Designing a minibinder for a bacterial cupin protein

The target is a bacterial protein containing a cupin type-2 domain, a barrel-like fold of beta strands. The binder has 64 residues and three helices.

Target sequence: MVMNDRREFLVAGMTAMAASIVAAREAGAQQKPAATPAKPLAQRDTPAVNLDGWQMTASEVSYAPGQMSGRHRHPGFVIGYVLEGEYLFAVNENPPATLKPGQMFFESFDKAGEIHAVSGNASKTAPAKILAIVFTKKGDPVTIPG

Starting binder: MNLGQLTRSELRDELKEDPDFEEFYLKYSREMYIKFADNLGLDEKEIEEIIKSRKEELKEIAKE

Structure prediction before any mutation:
């Protein structure tokens, strides 16, 4: 009787301890540094262009509520990113799109010489801001009207 | 589906695969131009000219 009770107690204690050890080992293994998760935003084929002698020009552009820019183009290509507010965007005769902070846009990736036909603030009440990263040959103007 | 952000290749593929897609896309495009007509300073005649021009371009895109 006594030995059987001690055996049940020891087995129960050993089982609980083994479960604790396994839990601790799984917790320890899960404490390896987690990979920093990436948030994919876009993947695009680049324009077919040799970048020798080119430059990059990065600018923040702010738009007051309801403000629109005129039509323009770049002699190269553009990567864009919305920093604030609601940005209204189209190239050529594409449908206007409203872009929000964290969204990207592109000019002359699909076809060279796309016209930035729609650029401005979709909101009549809040400001908007974008980052424009423009790639052009050195010596070319960054932006051309029209 | 965000039709305003289709790439040219995605647009071509939809036009080839779905015979009703051109009409659907142009309807969407018209609705977006109308929605933002005040922002863009466009009237209904100008919007219809844009849509007519785009319809011709979609025929070229579909051949690519």
């Amino acid at each position: 009787m006594v030995m059987n009770d001690r055996r049940e107690f020891l087995v129960a204690g050993m089982t609980a301890m083994a479960a604790s050890i396994v839990a601790a080992r799984e917790a320890g293994a899960q404490q390896k540094p987690a990979a920093t998760p990436a948030k994919p935003l876009a993947q695009r084929d680049t324009p077919a262009v040799n970048l020798d002698g080119w430059q990059m020009t990065a600018s923040e552009v702010s738009y007051a509520p309801g403000q629109m820019s005129g039509r323009h183009r770049h002699p190269g290509f553009v990567i864009g990113y919305v920093l604030e507010g609601e940005y209204l965007f189209a190239v050529n005769e594409n449908p206007p799109a409203t872009l929000k902070p964290g969204q990207m846009f592109f000019e002359s990736f699909d076809k060279a010489g796309e016209i930035h036909a729609v650029s401005g603030n979709a909101s009549k009440t809040a400001p908007a801001k974008i980052l424009a990263i423009v790639f052009t040959k050195k010596g070319d103007p960054v932006t051309i009207p029209g | 589906m965000n039709l305003g952000q289709l790439t040219r290749s995605e647009l071509r593929d939809e036009l080839k695969e779905d015979p009703d897609f051109e009409e659907f896309y142009l309807k969407y495009s018209r609705e977006m131009y109308i929605k933002f007509a005040d922002n863009l300073g466009l009237d209904e005649k100008e919007i219809e000219e844009i849509i007519k021009s785009r319809k011709e371009e979609l025929k070229e895109i579909a051949k690519e």

The site spans strands and loops. At the start, the binder's second helix lies across target P95, P96, L88 and V118, its third helix meets target E93 and N94, and its N-terminal region reaches target R44, L99 and D110.

All structures and binding outcomes here come from computation, not experiment. Each design makes swaps in the template, meaning the best binder so far, and is compared with it.

Problem 1. Binder S29 rests against target P95, and binder F36 against target L88. What does S29G+F36D do?

Solution. The pair is predicted to be damaging. The binder shifts, and G29 only grazes the proline. D36 still meets the leucine, but a charged carboxylate is probably a poor partner for that hydrocarbon side chain. Glycine may also loosen the helix.

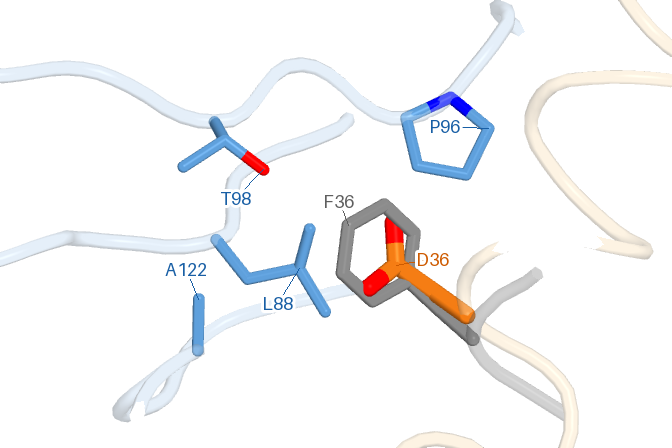
F36D near target L88 and P96, with the old side chain gray, the new one orange and target residues blue. In every panel, a dashed line is a polar contact in that particular model; the description keeps to bonds found in a majority of the models.

Problem 2. Binder Y33 contacts target N94 and P96 and hydrogen-bonds to the backbone of E93 and N94. With binder F36 on target L88, how does Y33V+F36I fare?

Solution. The result is a large predicted loss. No reliable pose emerges, so new contacts are unknown. Both replacements are shorter and beta-branched, which may cost reach and helix stability.

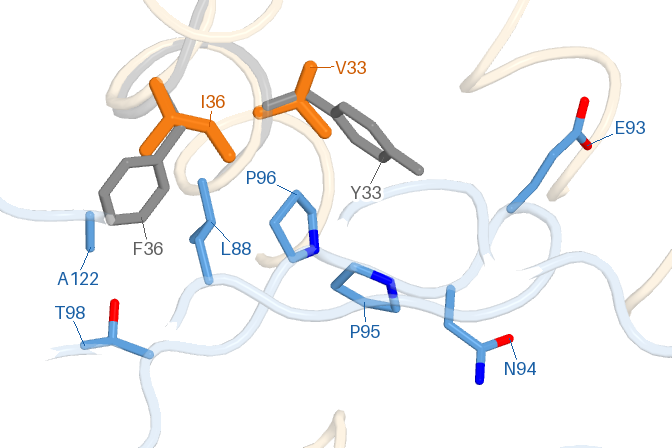
Y33V+F36I overlaid on the template's pose, near target L88, N94 and P96.

Problem 3. What follows from S29A+F36N, at the binder positions facing target P95 and L88, respectively?

Solution. This is predicted to weaken binding. Both new residues keep those partners, but the pose moves and binder M32 leaves target P95. A small polar amide plausibly covers the leucine less well than a phenyl ring.

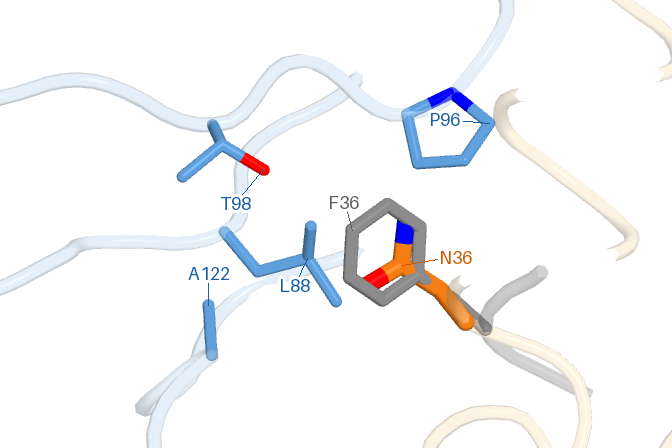
F36N beside target L88, P96 and T98.

Problem 4. Binder R8 contacts target D110, close to the like charge of K111. Binder I50 and R54 touch target E93, and R54 also hydrogen-bonds to target N94. What is expected of R8K+I50L+R54A?

Solution. The design is expected to be a weaker binder. K8 and A54 barely reach their acidic partners, and L50 has no lasting contact. Thinning several contacts at once probably explains the decline.

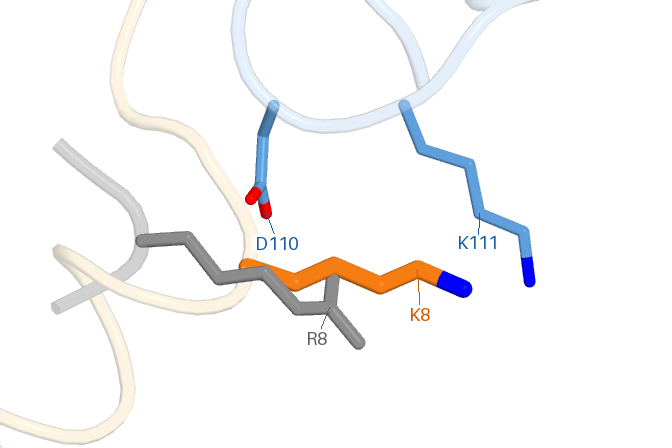
R8K beside target D110 and K111.

Problem 5. Binder Y28 and S29 lie against target P95, while binder Y33 bonds to the target's E93 and N94 backbone. How does Y28W+S29A+Y33M compare?

Solution. It is predicted to be harmful. W28 and A29 stay on target P95, and M33 touches target P96 without the hydrogen bonds. The binder shifts, losing its M32 contact with P95 and its I50 contact with target E93. The altered fit may matter more than any single bond.

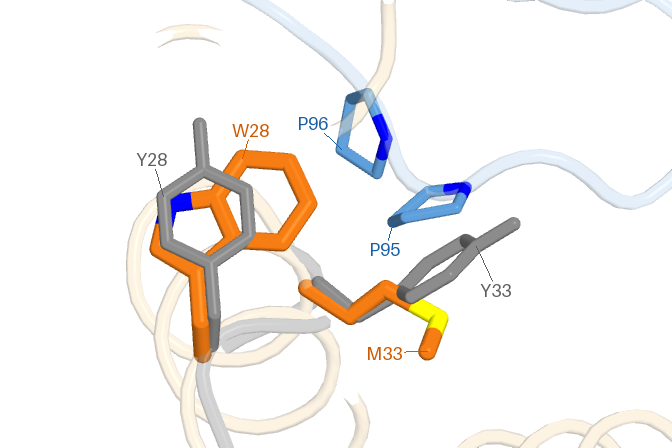
Y28W and Y33M overlaid with the old side chains, near target P95 and P96.

Problem 6. Binder R8 sits by target D110 and K111, and binder M32 covers target P95 and P96. What does R8Y+M32N bring?

Solution. It brings a predicted gain and becomes the template. Y8 leans on target K111, and N32 keeps contact with target P96. Binder G4 gains a backbone hydrogen bond to target N94, and binder L40 reaches P96, although Y33 loses its bond to target E93. Relief of charge repulsion or a better seating of the helix could contribute, but neither swap is tested alone.

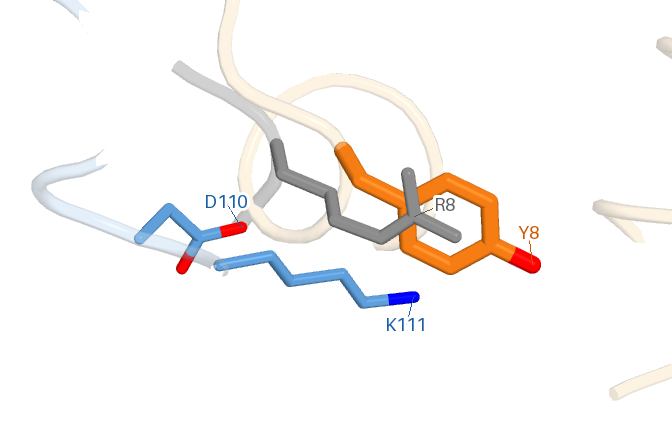
R8Y beside target D110 and K111.

Problem 7. Binder N2 brushes target A97, T98 and L99, while binder L40 contacts target P96 and V118. What is the effect of N2D+L40M?

Solution. The swaps are predicted to weaken binding. M40 keeps both partners, but D2 brushes only A97. Binder G4 and Q5 lose their hydrogen bonds to target N94 and M104, suggesting that the N-terminal loop is less well seated.

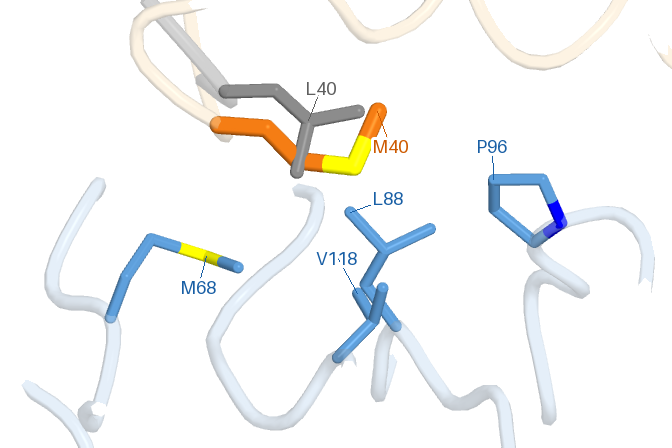
L40M among target L88, P96 and V118.

Problem 8. Binder D18 has no persistent target contact, binder Y28 touches target P95, and binder F36 now spans target L88, P96 and T98. How does D18S+Y28E+F36H fare?

Solution. It is expected to be a much weaker binder. Neither S18 nor E28 holds onto the target. H36 touches L88 and hydrogen-bonds to T98, but binder residues 32, 36 and 40 all leave P96. One new bond apparently cannot repay the lost nonpolar packing.

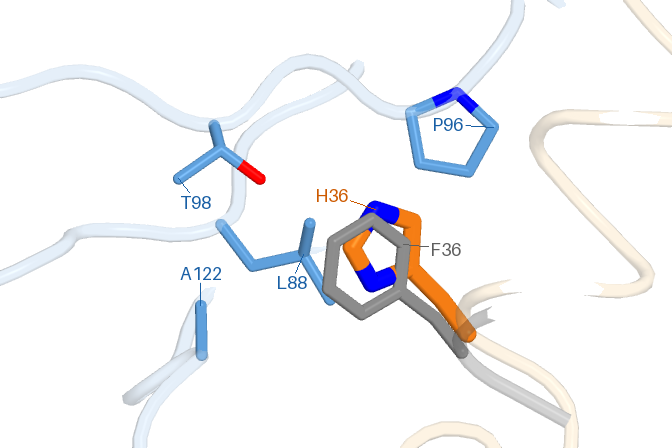
F36H beside target L88, P96 and T98.

Problem 9. Binder N32 touches target P96, and binder E57 grazes target E93. What happens with N32I+E57K?

Solution. A large loss is predicted. I32 contacts both target prolines and K57 meets E93, which looks attractive, yet binder F36, N39 and L40 lose contact with target T98, L88 and P96, respectively. The branched isoleucine may unseat the rest of the helix, though the contacts do not clearly explain so large a drop.

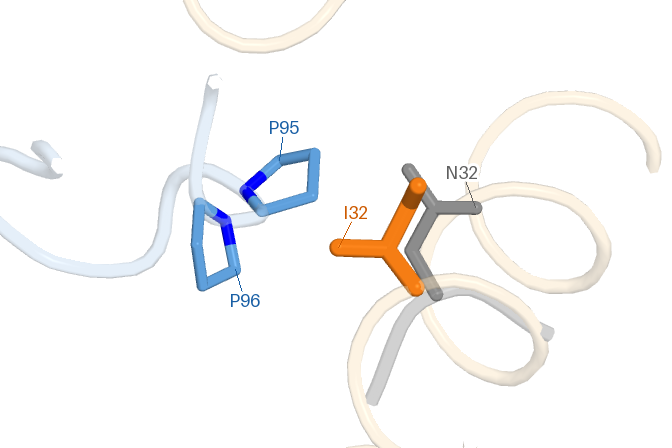
N32I overlaid with the old side chain, near target P95 and P96.

Problem 10. Binder T7 touches target R44 and D110, binder Y8 touches target K111, and binder D18 lacks a steady partner. What does T7K+Y8D+D18W do?

Solution. The combination is predicted to be damaging. K7 forms a salt bridge with D110, but neither D8 nor W18 engages the target, and binder L40 leaves target P96. An exposed salt bridge may be worth less than the packing given up.

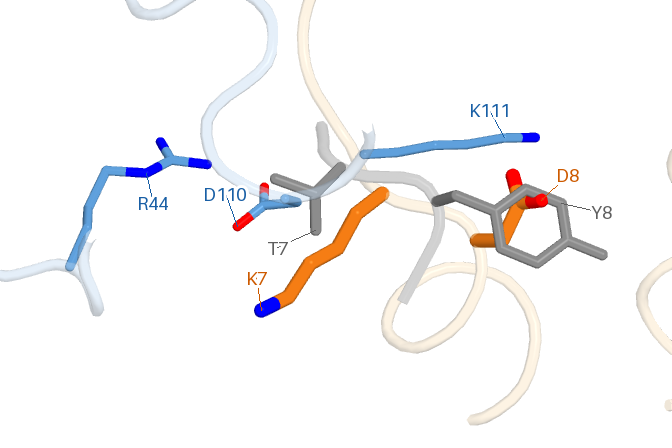
T7K and Y8D near target R44, D110 and K111.

Problem 11. Binder F36 and L40 together cover target L88, P96, T98 and V118, while binder R54 contacts target E93 and bonds to its backbone. How does F36Y+L40K+R54K compare?

Solution. It is predicted to be very harmful. Y36 retains only L88, K40 loses steady contact, and K54 keeps just the backbone bond. Lysine's charge probably suits water better than the nonpolar patch that leucine covered.

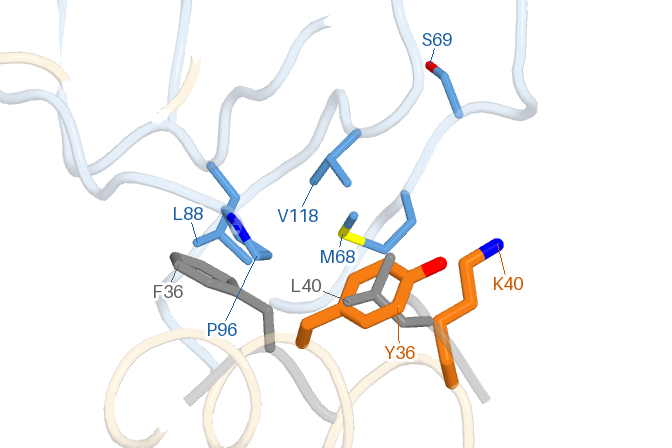
F36Y and L40K overlaid with the old side chains, near target L88, P96 and V118.

Problem 12. Binder G4 hydrogen-bonds through its backbone to target N94, and binder Q5 bonds to the backbone of target M104. What is expected of G4Y+Q5Y?

Solution. Binding is predicted to weaken sharply. Y4 lies against target A97 and L99, Y5 hardly reaches target R44, and both hydrogen bonds disappear. Two bulky rings likely keep the loop from settling close to the target.

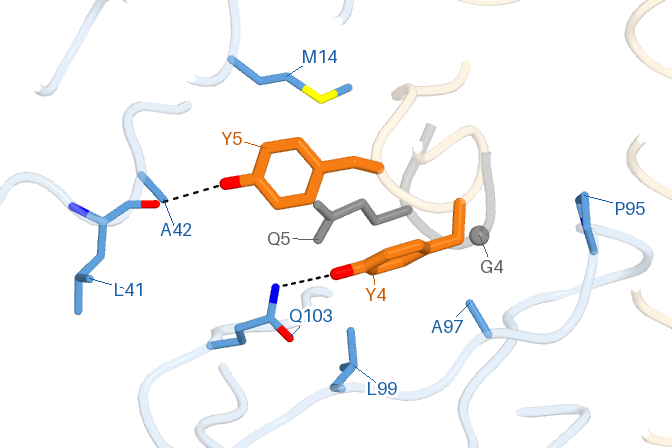
G4Y and Q5Y overlaid with the old side chains, near target P95, A97 and L99.

Problem 13. Binder L3 lightly touches target P95, and binder Y25 rests against it. What follows from L3F+Y25D?

Solution. The outcome is a large predicted loss, with no dependable pose. Trading an aromatic ring for a charge beside the proline is a plausible cause, but the effect of F3 cannot be separated.

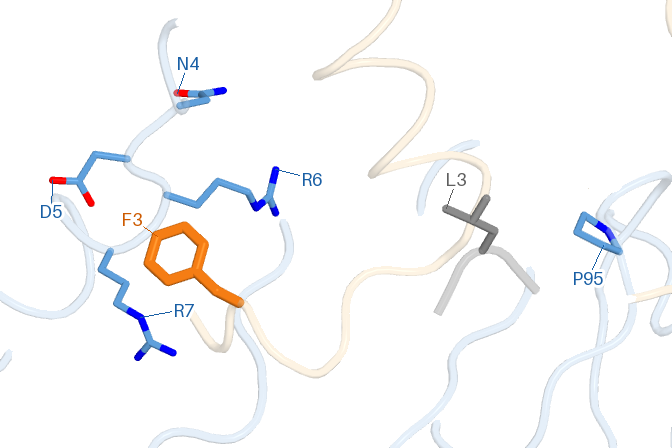
L3F overlaid on the template's pose, near target P95 and the target's N-terminal residues.

Problem 14. Binder S29, N39 and R54 contact target P95, L88 and E93, respectively. How does S29R+N39S+R54F fare?

Solution. These swaps are predicted to be severely damaging, and the binder's placement becomes uncertain. Arginine may crowd the proline, while phenylalanine at 54 has no side-chain hydrogen-bond donor to offer E93.

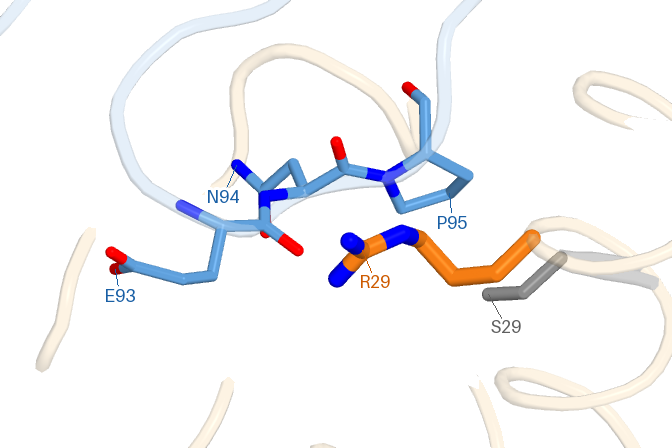
S29R overlaid on the template's pose, near target E93, N94 and P95.

Problem 15. Binder G4 has a backbone bond to target N94, binder Y8 touches target K111, and binder Y33 touches target P96. What does G4A+Y8R+Y33H do?

Solution. It is predicted to strengthen binding and becomes the template. A4 keeps the N94 bond, nestles against target F89 and A90, and pairs its backbone with target V91. Binder Q5 exchanges its bond to target M104 for one to F106, and binder E10 forms a salt bridge with target R44. H33 stays on P96, while the restored R8 only grazes target D110. A snugger N-terminal loop is the likely benefit, though no swap is isolated.

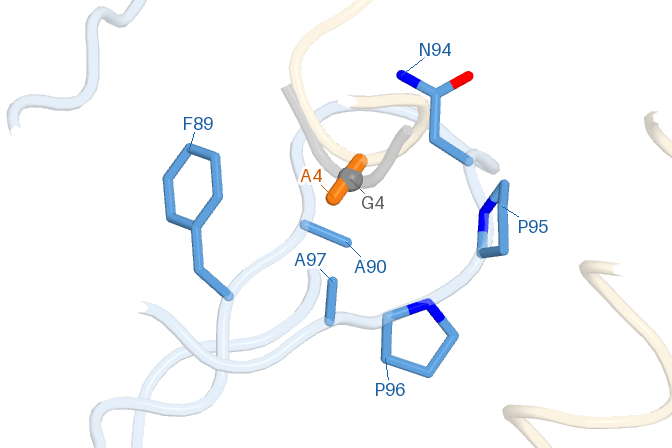
G4A beside target F89, A90 and N94.

Problem 16. Binder T7 contacts target D110, binder L11 brushes target N94, and binder S29 touches target P95. What is the effect of T7S+L11I+S29A?

Solution. The design is expected to be a weaker binder. A29 keeps its contact, but S7 barely meets D110 and I11 loses touch with the target. Binder L3 leaves target N94 and P95, and A4 leaves target F89, so small changes seem enough to disturb the loop.

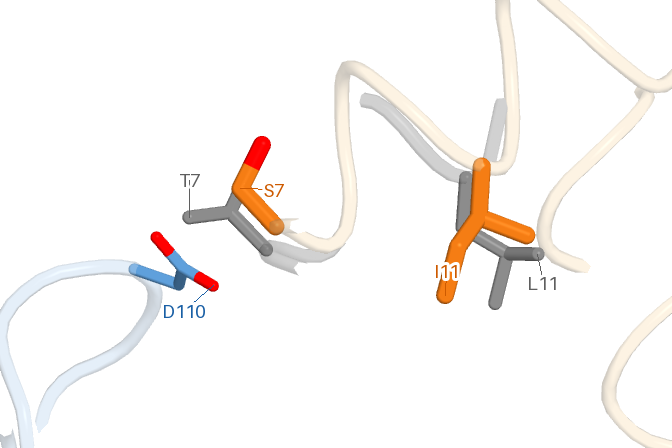
T7S and L11I overlaid with the old side chains, near target D110.

The best binder is design 15, which differs from the start by G4A+M32N+Y33H and is predicted to bind better, with a confidently modelled interface.

Final binder: MNLAQLTRSELRDELKEDPDFEEFYLKYSRENHIKFADNLGLDEKEIEEIIKSRKEELKEIAKE

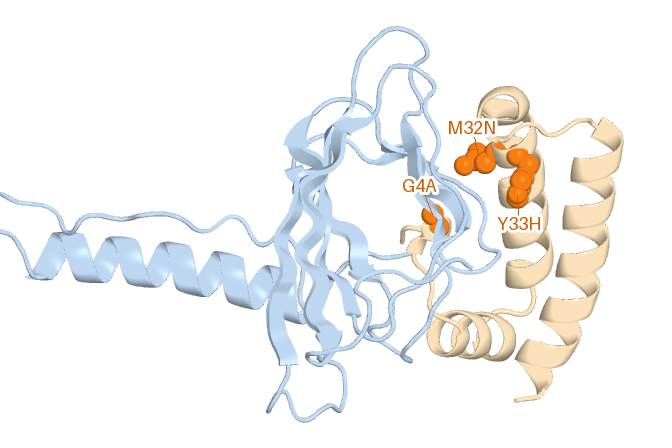
The final complex, with the target pale blue, the binder pale orange and side chains that differ from the start as orange spheres.

Because swaps came in groups, preferences at single positions remain inferences. The predictions favor a second helix that covers target P95 with aromatic Y25 and Y28 and small S29, and meets target P96 with N32 and H33. Further along, they favor nonpolar F36 and L40 over target L88 and V118, with binder N39 hydrogen-bonding to the backbone of target N121 and A122. Every design that replaces F36 is a predicted loss.

At the binder's N-terminus, the predictions favor a small residue at 4, whose backbone can reach target V91 and N94, and a glutamine at 5 that bonds to the target's backbone. At the polar edges, they favor binder T7 by target D110, E10 by target R44, and R54 by target E93 and N94. They disfavor bulky rings at binder positions 4 and 5, charges against the prolines or the nonpolar patch, and new contacts that come at the expense of the second helix's fit.